# Reading an antibody interface on a bacterial nucleotidyltransferase

A histidine stood out from one helix of the target, a bacterial nucleotidyltransferase, offering an antibody Fv both a flat ring to lean on and a partner for hydrogen bonds. Every structure and binding effect described here was computed, and none was measured.

The target sequence was: MKEARLDLTPLRQAITSLQEGITLIDDTQWYNAQPTTVQRTLMAGVIQNFEFVYEISIKMLRRQLELEAASPEEVDHSHFRDLLRTAGEKGLIQDVAAWFHYRTMRNITSHTYNQEKAREVFQGTRAFIHDARHLLEQLDARNR

The starting antibody was: VH: QVQLVQSGAEVKKPGSSVKVSCKASGYTSNDYIIHWVRQAPGQGLEWMGWISLHEGFIQYNEKFKGRVTITADKSTSTAYMELSSLRSEDTAVYYCAREHLFDEYWGQGTTVTVSS VL: DIQMTQSPSSLSASVGDRVTITCKASQNVNGKLAWYQQKPGKAPKSLISSFSILQSGVPSRFSGSGSGTDFTLTISSLQPEDFATYFCQQEFSVPYTFGQGTKVEIK

The two are predicted to dock like this:
């Protein structure tokens, strides 16, 4: 197999795990009935899965653009803003504004733990999962 | 408390330009997005463009191509929208809306009237 | 551009009624659908993002649902302060287009 094709299995599996966690917490009656320790563990798990899917998504965006670029080295060193612009222009992502929000969510999870911030990040994962799936679809189409 | 305060109402002649400001206060971070949306009298809402305050990344509605310029000043937490070559159909209330994560707040609106 | 079509354009309802407003996109919007409430002379207020996520401070009588191209805003028990115009917006692809609005009037 040529290195010119991305292995999408890690992204697909990570998205599945994230969705499963979101689905459990979105069963609000069940979730609110759980002990506090279970609630915190599930929330922490979803946030960690978000971080993982986010990091894989950015990595695969960069790698896909490198495969398509005349100068792969330029893509390797591109700043986040330029990475997202190019990804949008190439149709790998549609809602560029949303990906700036996802970076903000990722930065929040890196710098402080706070229950209120954790809930805000969780709400964002419900939107993020849609964009992560769309990216997977676009990558899949290019790596058949 | 989060607030967006826009500049005051303006009356303009056709062919001129208008620049509307939108100042954000009550935020602890400057990594948010400002959208510009307008509403003609008795009409629906029309999205004009957005800017990332921190990154300076901009997208425009192509309908306004060449006539709209969106800018921001991070040091004052102020976004600006300038619309040039004004026409009577540009008469509208112009709103800014701040988006950070899933919180969205709107300015009070700026009425721009274009008349001879 | 993605066209957003709301139904109905207006409706009359009484306090306590269940109100349903629909929004149809001309193509799949990847769940990136928002709902806004606007009262006369006021800026729009965000109610729902990502078709079903309730904004902070919005009463639980508001809910959103849908998939693909078809979305619904529901007010389970209409209150006096809910008489307003409601707009949907797709946030998937620029330009982020709005529906034409649905006016909810007192019966």
């Amino acid at each position: 197999m040529k290195e010119a094709r991305l292995d999408l299995t890690p992204l697909r599996q990570a998205i599945t795990s994230l969705q499963e966690g979101i689905t459990l917490i979105d069963d609000t009656q069940w979730y609110n009935a759980q002990p506090t320790t279970v609630q915190r563990t599930l929330m922490a798990g979803v946030i960690q899965n978000f971080e993982f899917v986010y990091e894989i998504s950015i990595k695969m965006l960069r790698r896909q653009l490198e495969l398509e670029a005349a100068s792969p080295e330029e893509v390797d060193h591109s700043h986040f803003r330029d990475l997202l612009r190019t990804a949008g222009e190439k149709g790998l992502i549609q809602d560029v504004a949303a990906w700036f929000h996802y970076r903000t969510m990722r930065n929040i999870t890196s710098h402080t733990y706070n229950q209120e911030k954790a809930r805000e990040v969780f709400q964002g994962t419900r939107a993020f999962i849609h964009d992560a799936r769309h990216l997977l679809e676009q990558l899949d189409a290019r790596n058949r | 408390q989060v607030q967006l305060v826009q500049s005051g109402a303006e009356v303009k002649k056709p062919g001129s330009s208008v620049k509307v400001s939108c100042k954000a206060s009550g935020y602890t971070s400057n990594d948010y997005i400002i959208h510009w949306v307008r509403q003609a009298p008795g009409q629906g809402l029309e999205w004009m463009g957005w800017i990332s305050l921190h990154e300076g990344f901009i997208q425009y509605n192509e309908k306004f191509k060449g006539r709209v310029t969106i800018t921001a000043d991070k040091s004052t937490s102020t976004a600006y929208m300038e619309l040039s070559s004004l026409r009577s159909e540009d008469t509208a209330v112009y709103y800014c809306a701040r988006e950070h994560l899933f919180d969205e707040y709107w300015g009070q609106g700026t009425t721009v009237t274009v008349s001879s | 551009d993605i066209q957003m079509t709301q139904s109905p354009s207006s409706l009359s309802a009484s306090v306590g009624d269940r109100v349903t407003i629909t929004c149809k996109a001309s193509q799949n919007v990847n769940g990136k659908l928002a709902w806004y409430q606007q009262k006369p002379g006021k800026a729009p207020k965000s109610l729902i993002s990502s078709f079903s996520i309730l904004q902070s401070g919005v009463p639980s009588r508001f809910s959103g649902s849908g998939s693909g191209t078809d979305f619904t805003l529901t007010i389970s028990s209409l209150q006096p302060e809910d008489f307003a115009t409601y707009f949907c917006q797709q946030e998937f692809s620029v330009p982020y287009t709005f529906g034409q609005g649905t006016k909810v009037e007192i019966k």

Numbering runs sequentially along each chain rather than by an antibody scheme, and binder residues are marked VH or VL. That histidine, target His101, met VH Ile33, Glu99 and Leu101. Nearby, VH Trp50 and Phe57 lay against target Phe100, while VL Lys32 formed salt bridges with target Asp95 and Asp131.

## CDR-H3 at the central histidine

We began with VH L101F. The original leucine rested on target Thr104 and Met105, and its backbone hydrogen-bonded to target His101. The mutant was a better predicted binder and became the best design so far.

The phenylalanine lay against target His101 and Met105. Both hydrogen bonds to that histidine, from this backbone and from VH Glu99, disappeared, while VL Phe92 gained a backbone hydrogen bond with target Asp95. A broader hydrophobic face probably covered this part of the helix better.

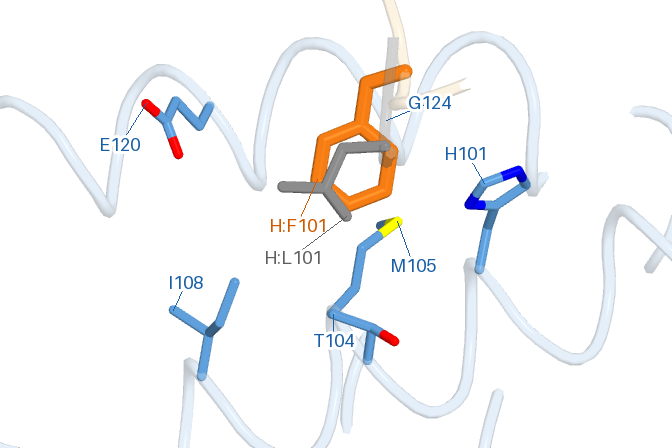
VH L101F, with the old side chain in gray, the new one in orange, and target residues including His101, Thr104 and Met105 in blue. Here and below, any dashes link polar atoms that lie close in one sampled model; the text goes by what most predictions agree on, which may be fewer bonds.

## The loops around the target helices

With VH Phe101 carried forward, the next substitution was VL G31V, at a CDR-L1 glycine that had no lasting contact with the target. It was predicted to diminish binding sharply. No reliable bound arrangement emerged, so there were no contacts to explain why valine fared badly in this setting.

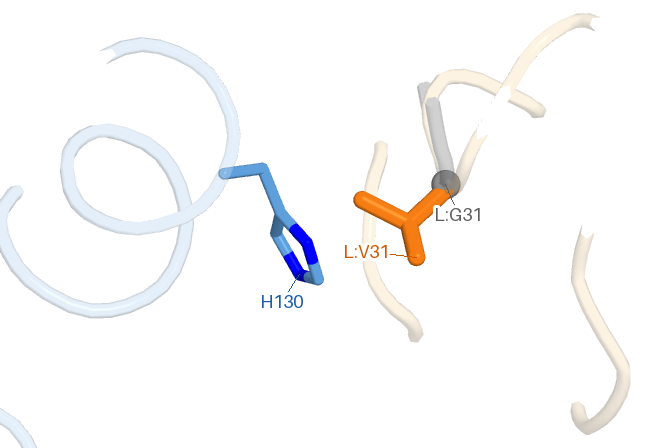
VL G31V near target His130, with the mutant laid onto the earlier design's pose.

Another mutant combined VH F102L with VL N30A. The phenylalanine had touched target Gln123, and the asparagine had rested on target His130 and hydrogen-bonded to its backbone. This was a far poorer predicted binder, and its placement was uncertain. Losing the aromatic surface, the amide or both may have been responsible.

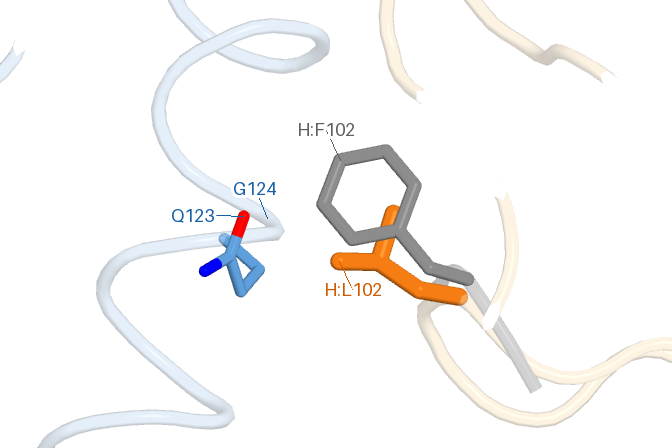
VH F102L beside target Gln123 and Gly124.

VH I33W and VL I53Y then replaced two isoleucines with aromatic residues. The first had only grazed target Ala97 and Phe100, and the second had leaned on target Arg126. Together they were predicted to diminish binding greatly. The complex could not be modelled with confidence, so crowding by either ring remained a guess.

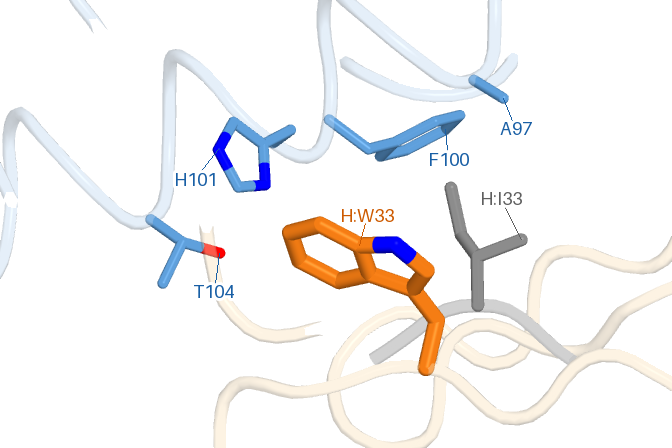
VH I33W among target Ala97, Phe100, His101 and Thr104.

Next came VH G56T with VL F51Y. The glycine had made no consistent target contact, whereas the phenylalanine had touched target His130. The result was a much poorer predicted binder with no dependable docking. Threonine might have strained a turn that favored glycine, or the tyrosine hydroxyl might have fitted badly.

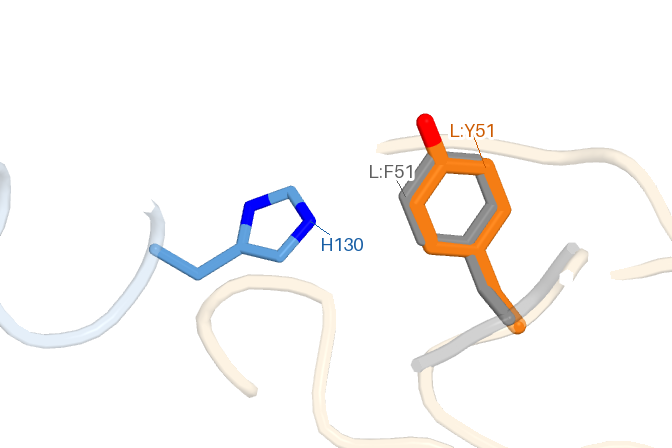
VL F51Y next to target His130.

## The light chain at the acidic patch

The best design so far, still carrying only VH L101F, next received VL K32H and VL F92N. The lysine had paired with target Asp95 and Asp131. The phenylalanine had covered target Gln94 and His134, with a backbone hydrogen bond to Asp95. The pair was predicted to diminish binding severely.

The new histidine hydrogen-bonded to target Asp131 and the asparagine to target Gln94, but both salt bridges and the aromatic packing were gone. VL Asn30 also lost its bond to target His130. A mostly neutral histidine was plausibly a weak replacement for lysine between two carboxylates, although neither substitution was tried alone.

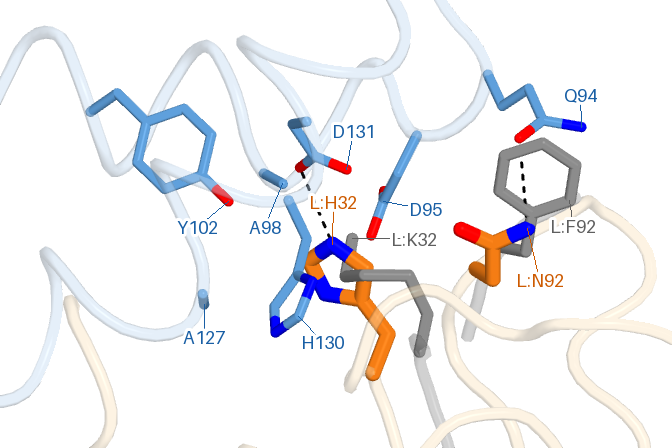
VL K32H and VL F92N with target residues including Gln94, Asp95 and Asp131.

VH S52E was paired with VL F92L. The serine had just brushed target Phe100, and the phenylalanine had contacted target Gln94, Asp95 and His134. This mutant was a poorer predicted binder.

The glutamate settled against target Phe100, the leucine kept only target Gln94, and VH Asp31 lost its hydrogen bond to target Thr104. The cost could have come from reduced light-chain contact or from adding a negative charge beside an aromatic ring.

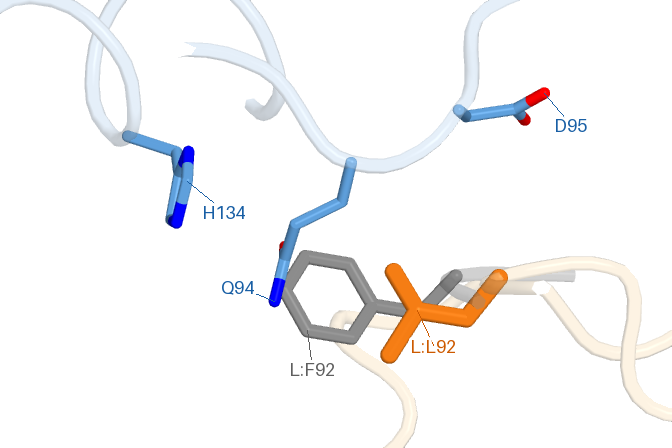
VL F92L with target Gln94, Asp95 and His134.

## The heavy chain around target Phe100 and His101

VH F101S exchanged the ring lying on target His101 and Met105 for a small polar side chain. On its own, it was predicted to diminish binding steeply, and no trustworthy complex emerged. The order of phenylalanine, then leucine, then serine suggested that this position needed hydrophobic bulk.

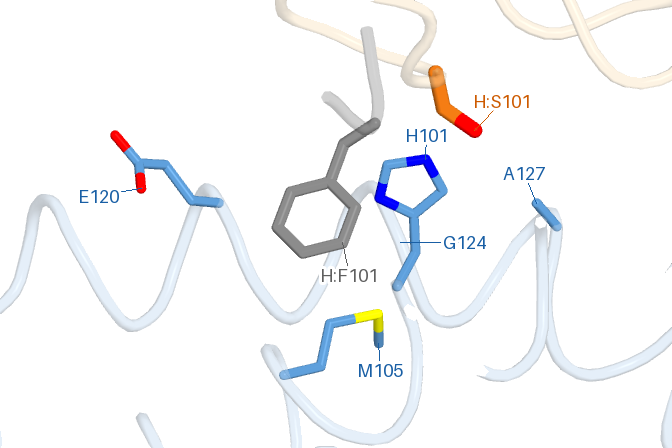
VH F101S, laid onto the earlier design's pose, near target His101, Met105 and Gly124.

VH F57Y added a hydroxyl to a CDR-H2 ring nestled among target Arg81, Arg85, Val96 and Phe100. The mutant was a far poorer predicted binder and could not be placed reliably. Arginines offer nonpolar stems as well as charged tips, so this recess may have been too snug or too greasy for the extra oxygen.

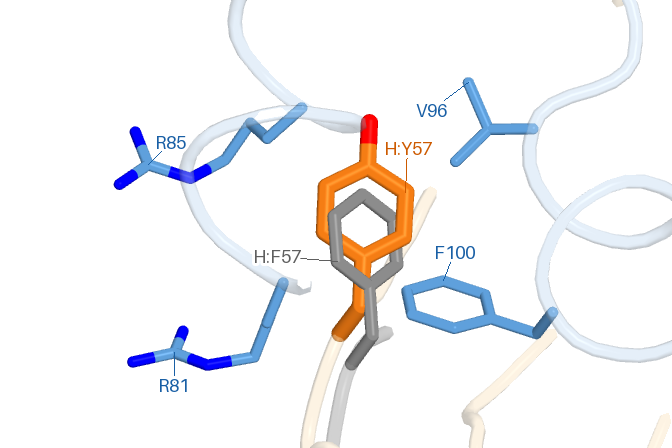
VH F57Y among target Arg81, Arg85, Val96 and Phe100.

VH S52Q and VH E99D changed two residues that had only skimmed the target, at Phe100 and His101 respectively. They were predicted to boost binding, and both joined VH L101F in the best design so far.

The glutamine reached target Phe100, while the aspartate touched target His101 and hydrogen-bonded to it. Glutamine perhaps supplied the reach of glutamate without its charge, and the shorter acid may have met the histidine at a better angle. Their contributions could not be separated.

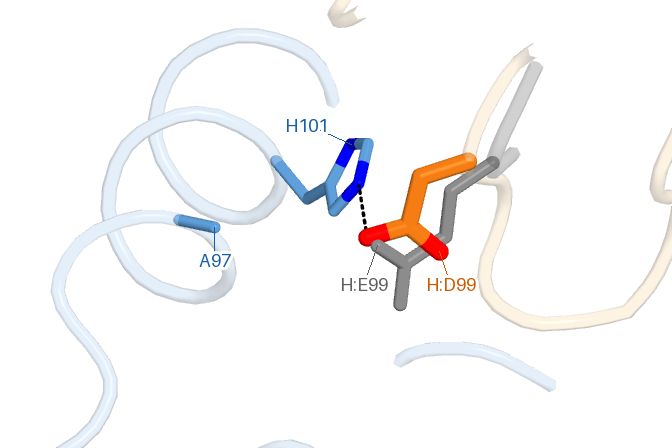
VH E99D beside target Ala97 and His101.

## Light-chain polar contacts and heavy-chain rings

On that background came VL N30S and VL Y96Q. The asparagine had touched target His130 and bonded to its backbone, and the tyrosine had hydrogen-bonded to target Asp95. Predicted binding was essentially unchanged, and neither substitution was kept.

The serine used its own backbone to bond to target His130, while the glutamine made no lasting contact. New packing by VL Lys32 on target Asp95 and VL Phe51 on target His130 may have offset the lost tyrosine bond.

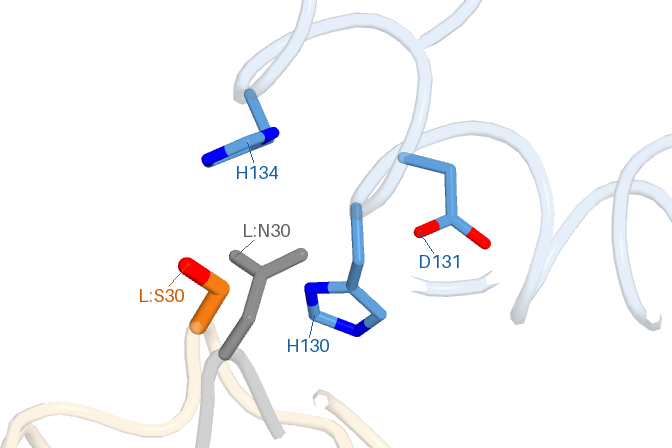
VL N30S with target His130, Asp131 and His134.

VH F101K arrived with VL Y96L. By now the phenylalanine touched target His101, Met105 and Gly124, and the tyrosine still bonded to target Asp95. The combination was a much poorer predicted binder.

The lysine formed a salt bridge with target Glu120, touched Ile108 and made a backbone hydrogen bond to His101, while the leucine found no steady partner. Because the previous mutant had tolerated losing the tyrosine, the missing VH ring seemed the likelier cause. A new salt bridge did not guarantee a better design.

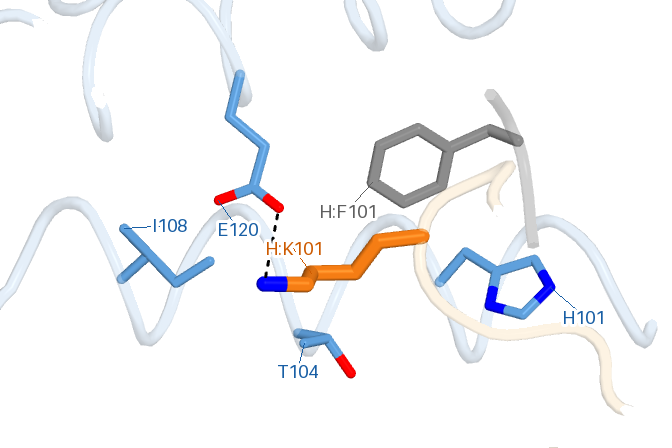
VH F101K near target His101, Ile108 and Glu120, with the old binder laid onto the new pose.

VH F57M and VL N30T altered the ring in the recess beside target Phe100 and the asparagine bonded to target His130. The mutant was about as good a predicted binder as the best design so far, which stayed in place.

Methionine preserved the contacts with target Arg81, Arg85, Val96 and Phe100, and the threonine backbone bonded to target His130. A flexible nonpolar chain could apparently stand in for this ring.

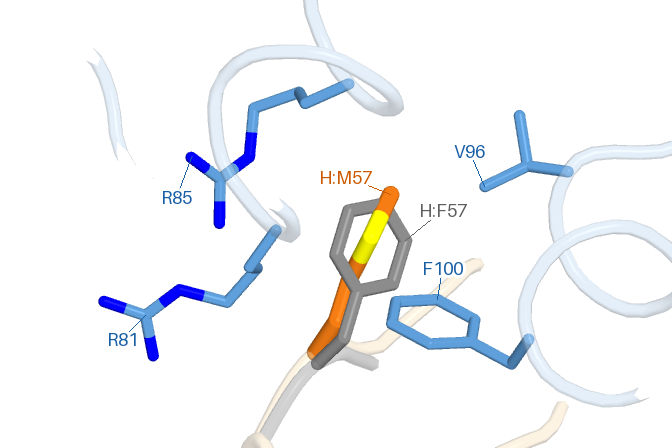
VH F57M among target Arg81, Arg85, Val96 and Phe100.

VH F57I revisited the same recess, alongside VL E91I at a glutamate that had scarcely reached target Asp95. These substitutions were predicted to diminish binding greatly.

VH Ile57 retained target Arg81 and Phe100 but missed Arg85 and Val96, and VL Ile91 remained marginal. Light-chain contacts with target His130 and His134 were also lost. Isoleucine, branched close to the backbone, may have lacked methionine's reach, although removing the VL charge could have mattered too.

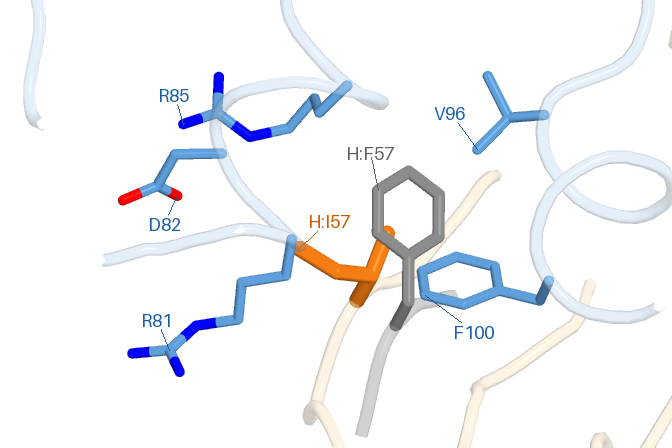
VH F57I with target residues including Arg81, Arg85, Val96 and Phe100.

## CDR-L1 and CDR-L3 near target His130

VL G31V and VL F92L were then made together. The glycine had lacked a steady partner, and the phenylalanine had rested on target Gln94 and His134. The mutant was a better predicted binder, and both substitutions were kept.

Valine lay against target Ala127 and His130, and leucine held on to target Gln94. VL Lys32, Ile53 and Tyr96 gained packing, while VL Asn30 and VH Asp31 lost hydrogen bonds. Both substitutions had appeared in poorer mutants, the valine alone and the leucine with VH S52E. Perhaps the smaller leucine let the light chain shift to accommodate valine, but VH S52Q and E99D had also arrived in between and could have changed the fit.

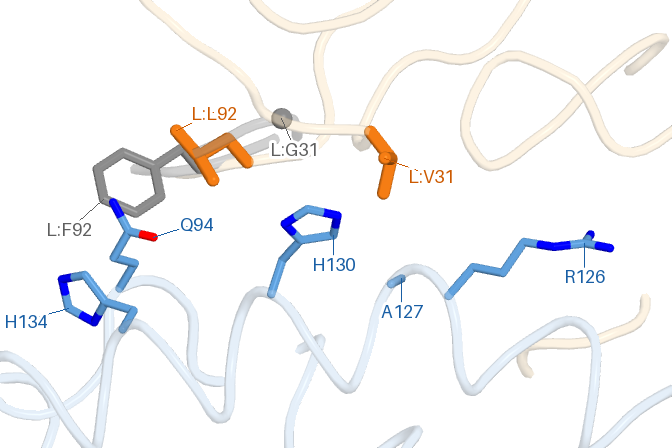
VL F92L and VL G31V with target residues including Gln94, Ala127, His130 and His134.

## The whole interface

That mutant was the best overall, carrying VH S52Q, E99D and L101F with VL G31V and F92L. It was a far better predicted binder than the starting antibody, and its interface was modelled with confidence.

Its sequence was: VH: QVQLVQSGAEVKKPGSSVKVSCKASGYTSNDYIIHWVRQAPGQGLEWMGWIQLHEGFIQYNEKFKGRVTITADKSTSTAYMELSSLRSEDTAVYYCARDHFFDEYWGQGTTVTVSS VL: DIQMTQSPSSLSASVGDRVTITCKASQNVNVKLAWYQQKPGKAPKSLISSFSILQSGVPSRFSGSGSGTDFTLTISSLQPEDFATYFCQQELSVPYTFGQGTKVEIK

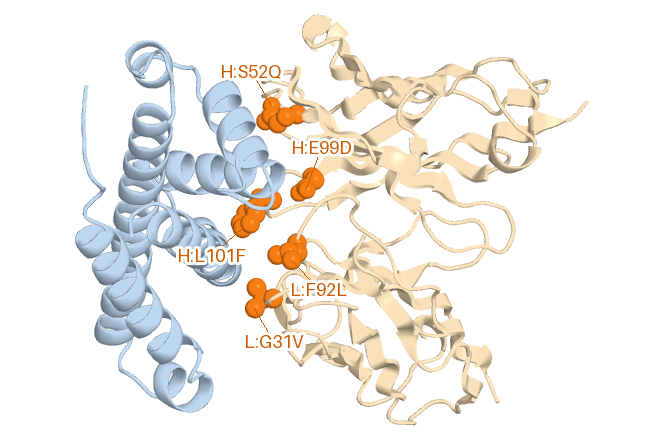
The whole final complex, with the target in pale blue, the binder in pale orange and the side chains that differ from the start as orange spheres.

What, then, did this target want? The predictions favored a large hydrophobic side chain at VH 101, against target Met105, with phenylalanine the best of those tried. At VH 57 they accepted phenylalanine or methionine, which joined VH Trp50 around target Phe100. They also favored the pairing of neutral VH Gln52 on that ring with short, acidic VH Asp99 at target His101.

Complementary charges flanked this core, with VH Asp31 and Glu55 at target Arg103 and VL Lys32 at target Asp131. In the light chain, the predictions favored aliphatic VL Val31 and Leu92 together, facing target Ala127, His130 and Gln94.

They argued against serine, and probably lysine, at VH 101, against tyrosine at VH 57, and against assuming that VL Val31 would help alone. Less certainly, since the evidence came from paired substitutions, they discouraged isoleucine at VH 57, glutamate at VH 52, shrinking VH Phe102 and removing the positive charge at VL 32.